# Mutating a nanobody against a phage zinc finger domain protein

The target is a DNA-binding phage zinc finger domain-containing protein from Alphaproteobacteria.

Target sequence: MPDFTAHRHPALAVSCPICGEDCGHWCRTRNGRTAGDLHDARQAEADRQFIEQHGYGAAMVHAASGWLVDPRGCARD

Starting nanobody, numbered sequentially: QVQLVESGGALVQPGGSLRLSCAASGFTVRNYFLRWYRQAPGKEREWVAGMNPSGTETSYEDSVKGRFTISRDDARNTVYLQMNSLKPEDTAVYYCNVLSLANYWGQGTQVTVSS

Predicted complex (target, then binder):
């Protein structure tokens, strides 16, 4: 199961369905260069797996120590 | 410059109905998981309802199931919460939320259910 707290950007927890870059690796353009932003489809896939894993009420919180999961979604960023 | 603006909060009697709106700008609502939360005075914020991007799946907190319905209008880029059979316990500030990795929240709209 993906660990959304393990990376500098939580969407890196999943593979990109567009460019095929694996967990932990930033997206690449069709030319093989580092993309400016993660692909929208990768972010959508991360959201889908996050909801599947943690439920509709959970939220990501960006704390000083890094990314955290709040299972009840009651904290603010 | 993502923005979410909730509206439609009002004072209603128990048993009444109310529809909340959440107008979104800076993104397209159909691409995201959409959620409603609420926070009553002196309590933690709690999740109320959610919808997947395709709109084919909705989910509700147990105390609102059968009474509240999340929906959206893609043409207006707006999310709704229809609240029926309102109870005093539903009194809260209601917030819409878009699940993205930055989590975007609106300012909230006050719903008060009182005789």

All structures and binding changes here are computed predictions, not measurements.

## 1. Ser59Arg and Leu99Tyr

Problem: In the starting binder, Ser59 in CDR2 touches target Tyr56, and Leu99 in CDR3 lies against target Asp47, Phe50 and Ile51. Do these mutations improve the fit?

Solution: Yes, predicted binding improves, and this variant becomes the running best, the base for further mutation. Arg59 keeps the Tyr56 contact, Tyr99 hydrogen-bonds to target Gln43, and binder Tyr32 settles against target Gln43, Ala44 and Asp47. Better coverage of this helix may explain the gain.

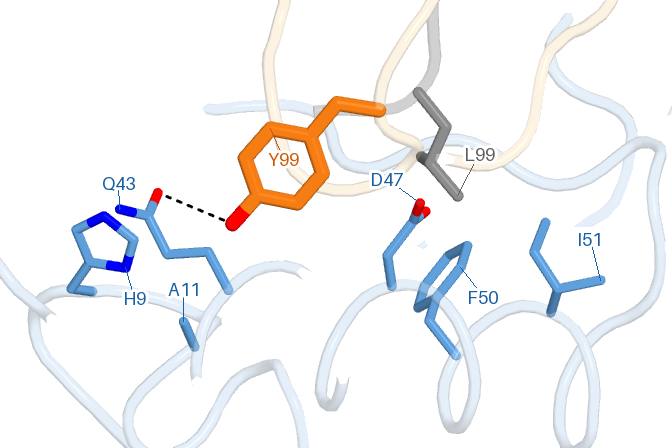
Leu99Tyr, with the old side chain gray, the new one orange, and target residues including Gln43 and Asp47 blue. Each close-up shows one of several predicted models, with close polar atoms joined by dashes; the text follows the consensus of the predictions, so the two can differ.

## 2. Tyr32Ile and Phe33Gln

Problem: In CDR1, Tyr32 covers target Gln43, Ala44 and Asp47, while Phe33 meets target Asp47, Arg48, Ile51 and Tyr56. Would you expect these mutations to destabilise the complex?

Solution: Yes, a large destabilisation is predicted, and the binder cannot be placed reliably. Losing both rings probably removes much of the surface that fits the helix.

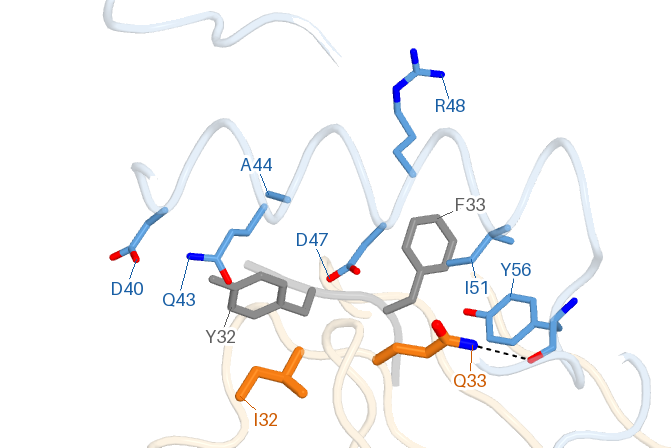
Tyr32Ile and Phe33Gln beside target Gln43, Asp47, Ile51 and Tyr56.

## 3. Arg59Lys and Leu101Thr

Problem: Arg59 touches target Tyr56, and Leu101 in CDR3 sits among target Phe4, Pro10, Ala11, Ala46, Phe50 and Met60. Does binding go down after these mutations?

Solution: Yes, predicted binding falls. Lys59 still touches Tyr56, but Thr101 reaches only target Phe4, Ala46 and Phe50. A small polar side chain probably suits this greasy pocket less well.

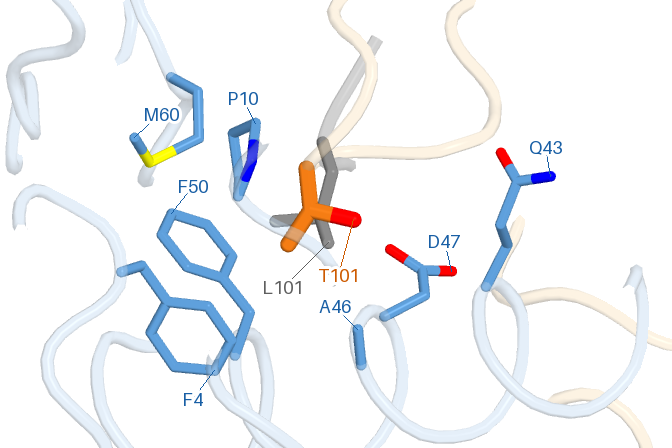
Leu101Thr among target Phe4, Ala46, Phe50 and Met60.

## 4. Arg35Ile and Asn103Leu

Problem: Arg35 in CDR1 touches target Ile51 and hydrogen-bonds to the backbone of target Tyr56 and Ala58. Asn103 in CDR3 touches target Asp77. Can both be mutated without losing binding?

Solution: No, predicted binding drops sharply, and no dependable arrangement emerges. Isoleucine cannot supply arginine's side-chain hydrogen bonds, a plausible cause, although Asn103Leu may contribute.

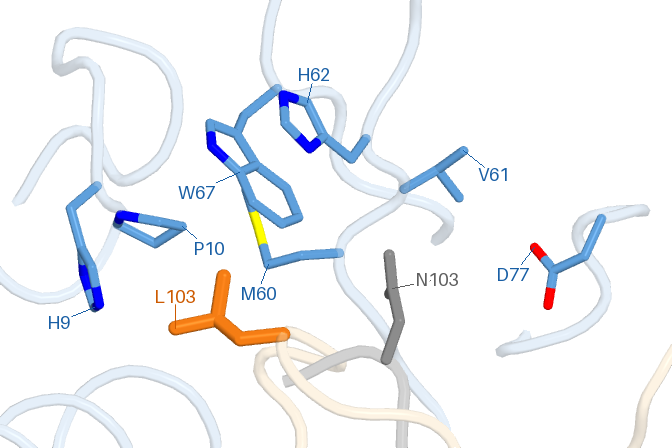
Asn103Leu near target Met60, Trp67 and Asp77.

## 5. Tyr99Arg and Ser100Leu

Problem: Tyr99 hydrogen-bonds to target Gln43. Its neighbour Ser100 bonds to target Asp47 through both backbone and side chain, and touches target Phe50 and Ile51. Would this variant hurt the binder's grip?

Solution: Yes, the modelled grip weakens. Arg99 keeps the Gln43 bond, but Leu100 bonds to Asp47 only through its backbone, and binder Phe33 stops packing there. A poorer fit around this aspartate may be responsible.

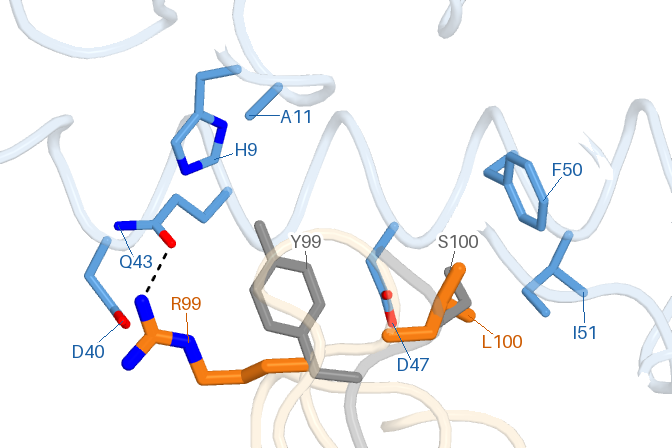
Tyr99Arg and Ser100Leu beside target Gln43, Asp47 and Phe50.

## 6. Tyr32Asn and Gly50Phe

Problem: Tyr32 rests on target Gln43, Ala44 and Asp47, while Gly50 in CDR2 only grazes target Tyr56. Do these mutations improve complementarity?

Solution: No, predicted binding is far worse. Asn32 makes no lasting contact. The new phenylalanine reaches target Ile51 and Tyr56, but binder Phe33 and Arg35 stop packing against Tyr56, suggesting that the added ring competes with them.

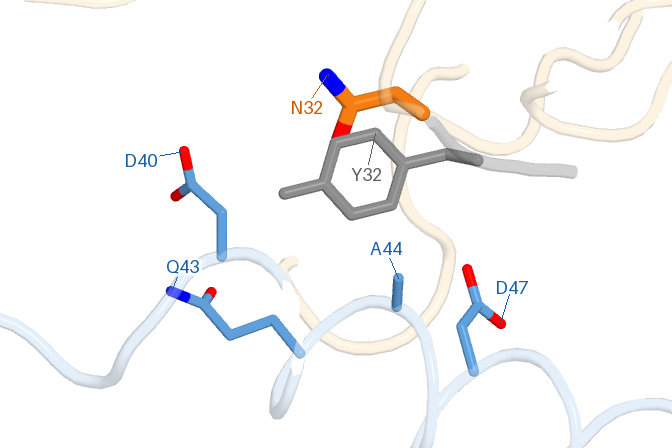
Tyr32Asn beside target Asp40, Gln43, Ala44 and Asp47.

## 7. Tyr32Phe and Ser100Asn

Problem: Tyr32 lies along the target helix, and Ser100 hydrogen-bonds to target Asp47. Should these mutations destabilise the complex?

Solution: Yes, the modelled complex is much less stable. Phe32 keeps the tyrosine's contacts, whereas Asn100 leaves Asp47 for target Ala58 and Ala59, and binder Leu101 loses target Ala11. Position 100 therefore seems the likelier cause.

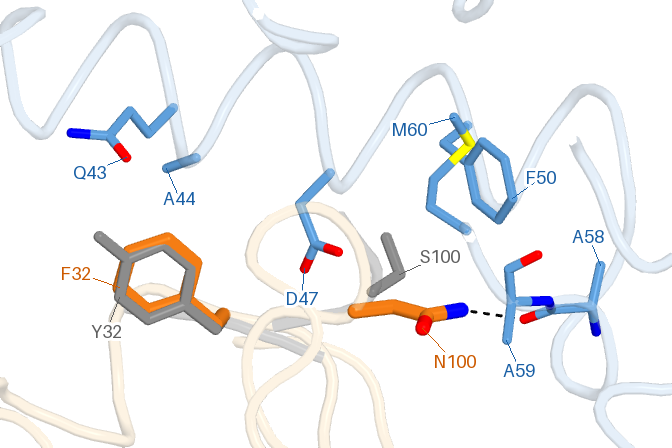
Tyr32Phe and Ser100Asn with target Gln43, Asp47, Ala58 and Ala59.

## 8. Thr28Ser, Ser100Arg, Leu101Gly and Asn103Pro

Problem: Thr28 in CDR1 has no stable contact, Ser100 bonds to target Asp47, Leu101 fills the hydrophobic pocket, and Asn103 touches target Asp77. Does binding fall in this variant?

Solution: Yes, computed binding falls. Ser28 remains unengaged, while CDR3 rearranges: Arg100 forms salt bridges with target Asp37 and Asp40, the Gly101 backbone bonds to target Ala11 and Asp47, and Pro103 meets target Met60 and Trp67. These gains apparently do not repay the lost pocket packing.

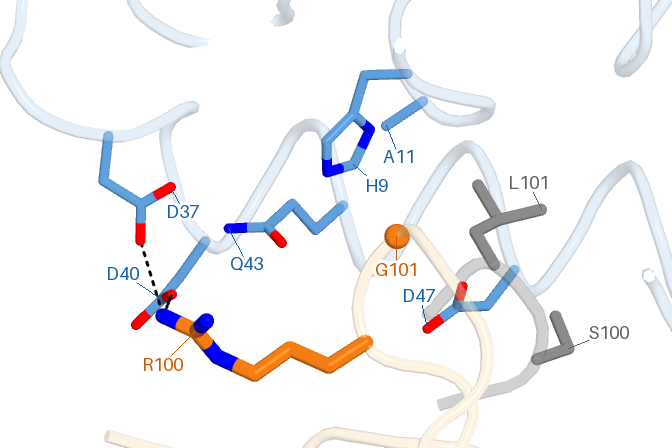
Ser100Arg and Leu101Gly near target Ala11, Asp37, Asp40 and Asp47, with the old binder laid onto the new pose.

## 9. Glu57Lys and Arg59Met

Problem: In CDR2, Glu57 hydrogen-bonds to target Tyr56, and Arg59 leans on the same residue. Can these mutations be made without sacrificing binding?

Solution: No, a large loss is predicted. Met59 keeps its contact, but Lys57 only brushes Tyr56, and binder Arg35 no longer packs against it. The charge reversal and lost hydrogen bond may unsettle the residues around this tyrosine.

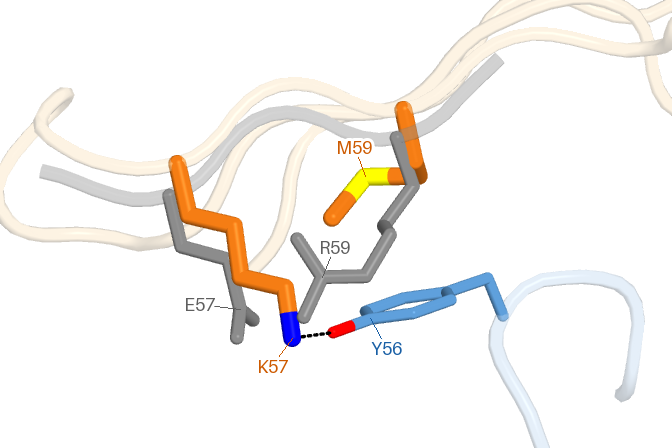
Glu57Lys and Arg59Met around target Tyr56.

## 10. Glu57Gly and Leu101Asn

Problem: Glu57 bonds to target Tyr56, and Leu101 occupies the pocket lined by target Phe4 and Phe50. Would this variant loosen the grip?

Solution: Yes, the predicted grip is far weaker, and the binder's placement is uncertain. Glycine has no side chain to bond with, and asparagine is polar, so both sites probably suffer.

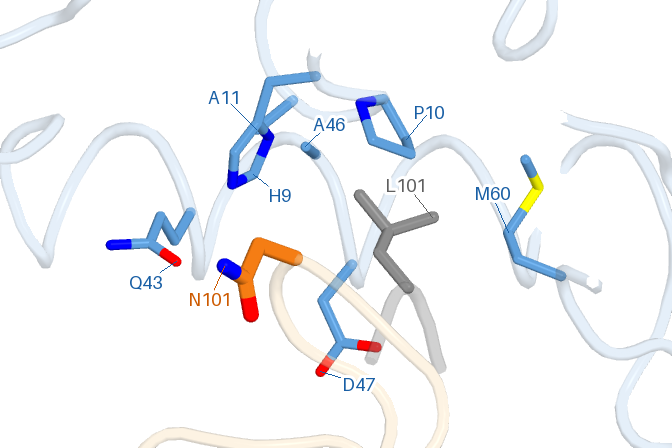
Leu101Asn near target Pro10, Ala46 and Met60, with the variant laid onto the earlier design's pose.

## 11. Ser100Arg and Asn103Pro

Problem: Ser100 contacts target Asp47, Phe50 and Ile51, and Asn103 touches target Asp77. Does this pair alone improve the fit?

Solution: No, predicted binding worsens greatly. Arg100 pairs with target Asp40, Pro103 finds no steady partner, and binder Tyr99 loses target Gln43. Reaching that salt bridge may pull CDR3 out of place.

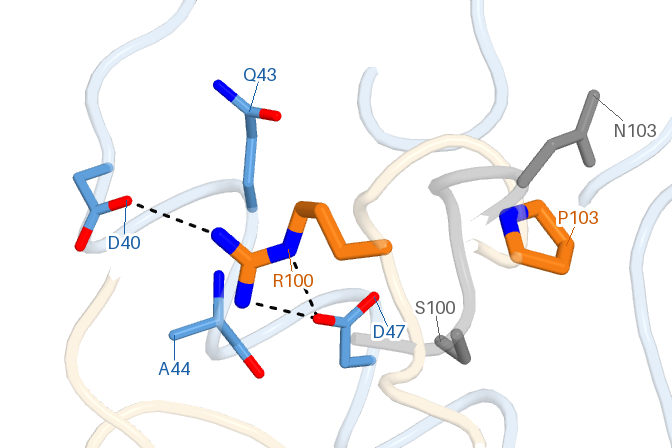
Ser100Arg and Asn103Pro with target Asp40, Gln43 and Asp47, the old binder laid onto the new pose.

## 12. Met51Leu and Ser100Leu

Problem: Met51 in CDR2 scarcely reaches target Tyr56, while Ser100 bonds to target Asp47. Would you expect a less stable complex?

Solution: Yes, predicted stability falls steeply. Leu51 remains marginal, and Leu100 moves against target Pro10, Ala46 and Met60, touching Asp47 without bonding to it. Binder Glu57 also loses its bond to target Tyr56, so the disturbance seems to spread.

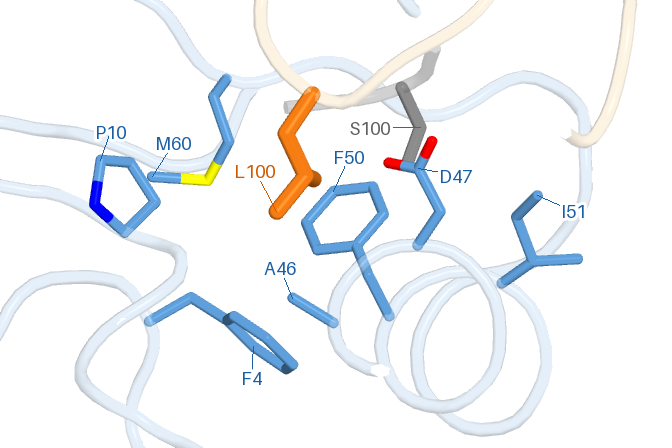
Ser100Leu among target Pro10, Ala46, Asp47 and Met60.

## 13. Arg35Ser and Ser100Val

Problem: Arg35 bonds to the backbone of target Tyr56 and Ala58, and Ser100 to target Asp47. Does binding decline after these mutations?

Solution: Yes, predicted binding declines sharply, leaving no trustworthy pose. Serine is probably too short to replace arginine, and valine lacks a hydroxyl for Asp47. Their effects cannot be separated.

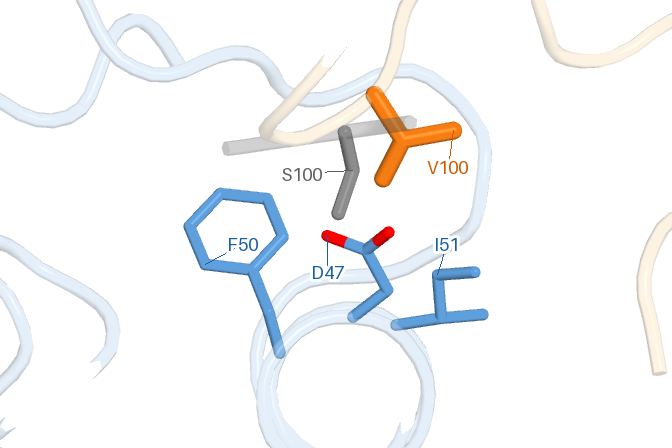
Ser100Val beside target Asp47, Phe50 and Ile51.

## 14. Phe33Tyr and Tyr99Asn

Problem: Phe33 meets target Asp47, Arg48, Ile51 and Tyr56, while Tyr99 bonds to target Gln43 and touches Asp47. Can both change without a cost in binding?

Solution: Yes, binding is predicted to improve, and both mutations join the running best. Tyr33 keeps the same contacts, while Asn99 touches Asp47 without the Gln43 bond. The contacts do not explain the gain.

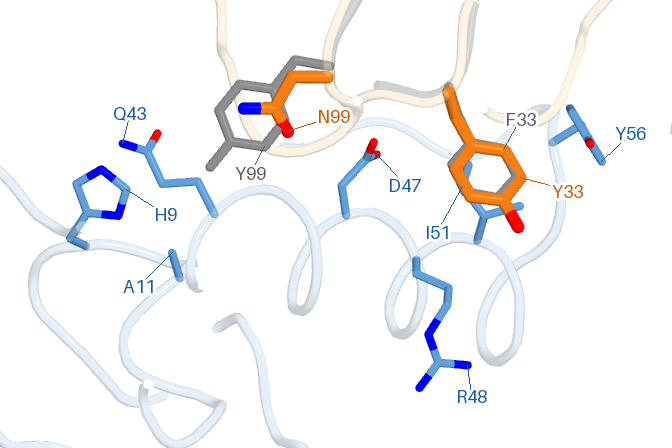
Phe33Tyr and Tyr99Asn with target Gln43, Asp47, Arg48 and Tyr56.

## 15. Tyr32Ile, Glu57Gly, Ser100Arg and Asn103Pro

Problem: Tyr32 covers the target helix, Glu57 bonds to target Tyr56, Ser100 bonds to target Asp47, and Asn103 now touches target Trp67. Would this variant weaken the binder's hold?

Solution: Yes, the predicted hold is much weaker, with no clear docking position. Each mutation has appeared in an earlier losing variant, and together they probably disturb all three loops.

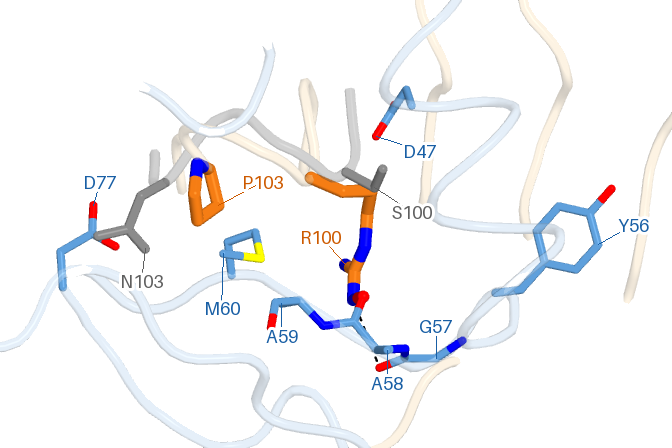
Ser100Arg and Asn103Pro with target Asp47, Met60 and Asp77.

## 16. Asn31Gly, Tyr33Phe, Glu57Lys and Asn103Asp

Problem: Asn31 in CDR1 grazes target Ala44, Tyr33 spans target Asp47, Arg48, Ile51 and Tyr56, Glu57 bonds to that tyrosine, and Asn103 touches target Trp67. Do these mutations improve complementarity?

Solution: No, computed binding is far worse, and the pose is unreliable. Phe33 served in earlier running bests, so suspicion falls on the others, especially Glu57Lys, which variant 9 shares.

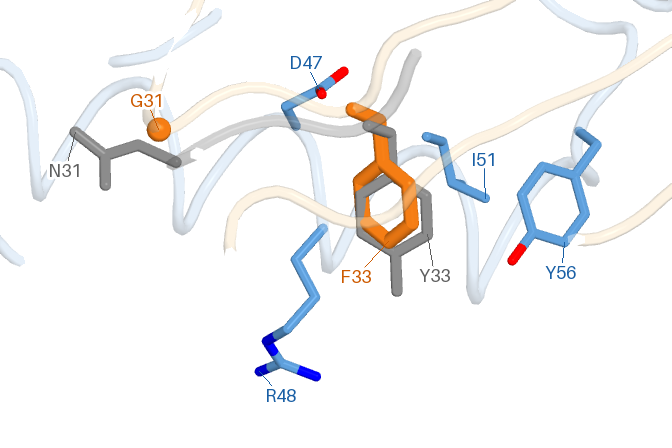
Asn31Gly and Tyr33Phe with target Asp47, Arg48, Ile51 and Tyr56.

## 17. Tyr32Phe, Ser100Glu, Leu101Val and Asn103His

Problem: Tyr32 lies on the target helix, Ser100 bonds to target Asp47, Leu101 fills the pocket, and Asn103 touches target Trp67. Would you expect these mutations to destabilise the complex?

Solution: No, the complex is predicted to be more stable, and all four enter the running best. Phe32 keeps the helix contacts, and Val101 stays in the pocket. Glu100 trades Asp47 for a hydrogen bond to the backbone of target Met60, while His103 touches target Met60 and Trp67 and bonds to target Asp77. Binder Gln39 also gains a bond to target Arg76. The broader interface may explain the improvement, but no single mutation can be credited.

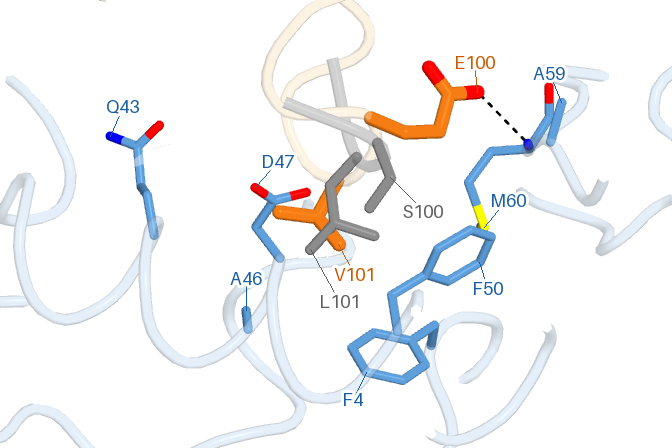
Ser100Glu and Leu101Val among target Phe4, Phe50, Ala59 and Met60.

## 18. Phe32Ile, Asn99Leu, Glu100Arg and His103Pro

Problem: Phe32 covers the target helix, while Asn99, Glu100 and His103 hydrogen-bond to target Gln43, Met60 and Asp77, respectively. Does binding go down in this variant?

Solution: Yes, predicted binding drops greatly. Leu99 lies against target Asp47, Phe50 and Ile51, but Ile32 disengages, and Arg100 and Pro103 make only glancing contact. Losing the ring and three hydrogen bonds probably outweighs the new packing.

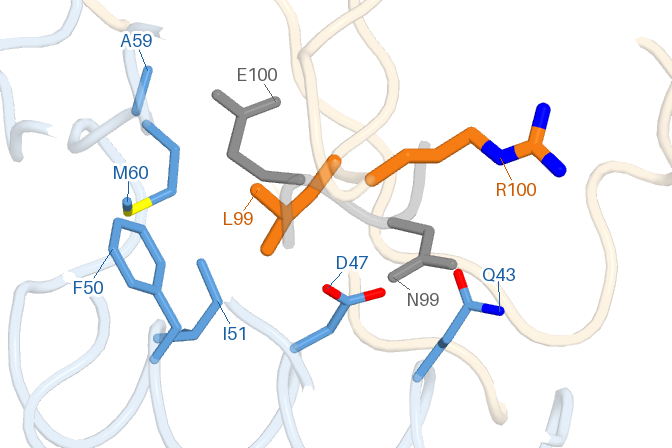
Asn99Leu and Glu100Arg beside target Gln43, Asp47, Phe50 and Met60.

## 19. Phe32Arg and Asn52Asp

Problem: Phe32 rests on target Gln43, Ala44 and Asp47, and the backbone of Asn52 in CDR2 bonds to target Tyr56. Can these mutations be made without losing binding?

Solution: No, a large drop is predicted. Asp52 keeps its bond, and Arg32 forms a salt bridge with target Asp40 but retains only Ala44 of the ring's partners. Binder Tyr33 loses its backbone bond to target Asp47. The charge pair seems a poor substitute for aromatic packing.

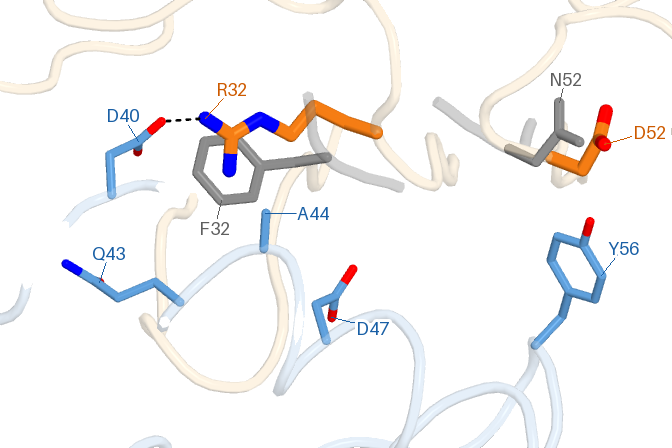
Phe32Arg and Asn52Asp with target Asp40, Ala44, Asp47 and Tyr56.

## What this target wants from a binder

Variant 17 is the overall best, with a confidently modelled interface and far better predicted binding than the start. It carries Tyr32Phe, Phe33Tyr, Ser59Arg, Leu99Asn, Ser100Glu, Leu101Val and Asn103His.

Final sequence: QVQLVESGGALVQPGGSLRLSCAASGFTVRNFYLRWYRQAPGKEREWVAGMNPSGTETRYEDSVKGRFTISRDDARNTVYLQMNSLKPEDTAVYYCNVNEVAHYWGQGTQVTVSS

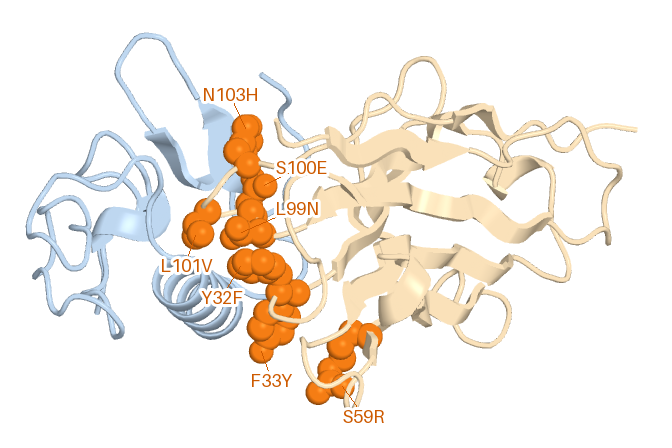
The final complex, with the target pale blue, the binder pale orange, and side chains that differ from the start as orange spheres.

Because mutations always come in groups here, preferences at single positions are inferences. The predictions favor aromatic rings at binder positions 32 and 33 against the target helix, and Arg35 bonding to the backbone of target Tyr56 and Ala58. Binder Trp47 and Arg59 flank that tyrosine. Unmutated framework residues Tyr37, Gln39, Glu44, Arg45 and Tyr95 engage the target loop from Arg72 to Arg76.

In CDR3, the predictions favor a hydrophobic leucine or valine at 101, in the pocket around target Phe4 and Phe50. Its best modelled neighbours form hydrogen bonds: Asn99 to target Gln43, Glu100 to the target Met60 backbone, and His103 to target Asp77.

The predictions disfavor variants that remove the CDR1 rings, replace Arg35, put a polar residue or glycine at 101, or put proline at 103. Those replacing binder Glu57 also fare badly, although it is not among the final contacts. Variants with arginine at 32 or 100 lose even when they gain a salt bridge to target Asp40, so the predictions favor preserving close packing over reaching for that charge.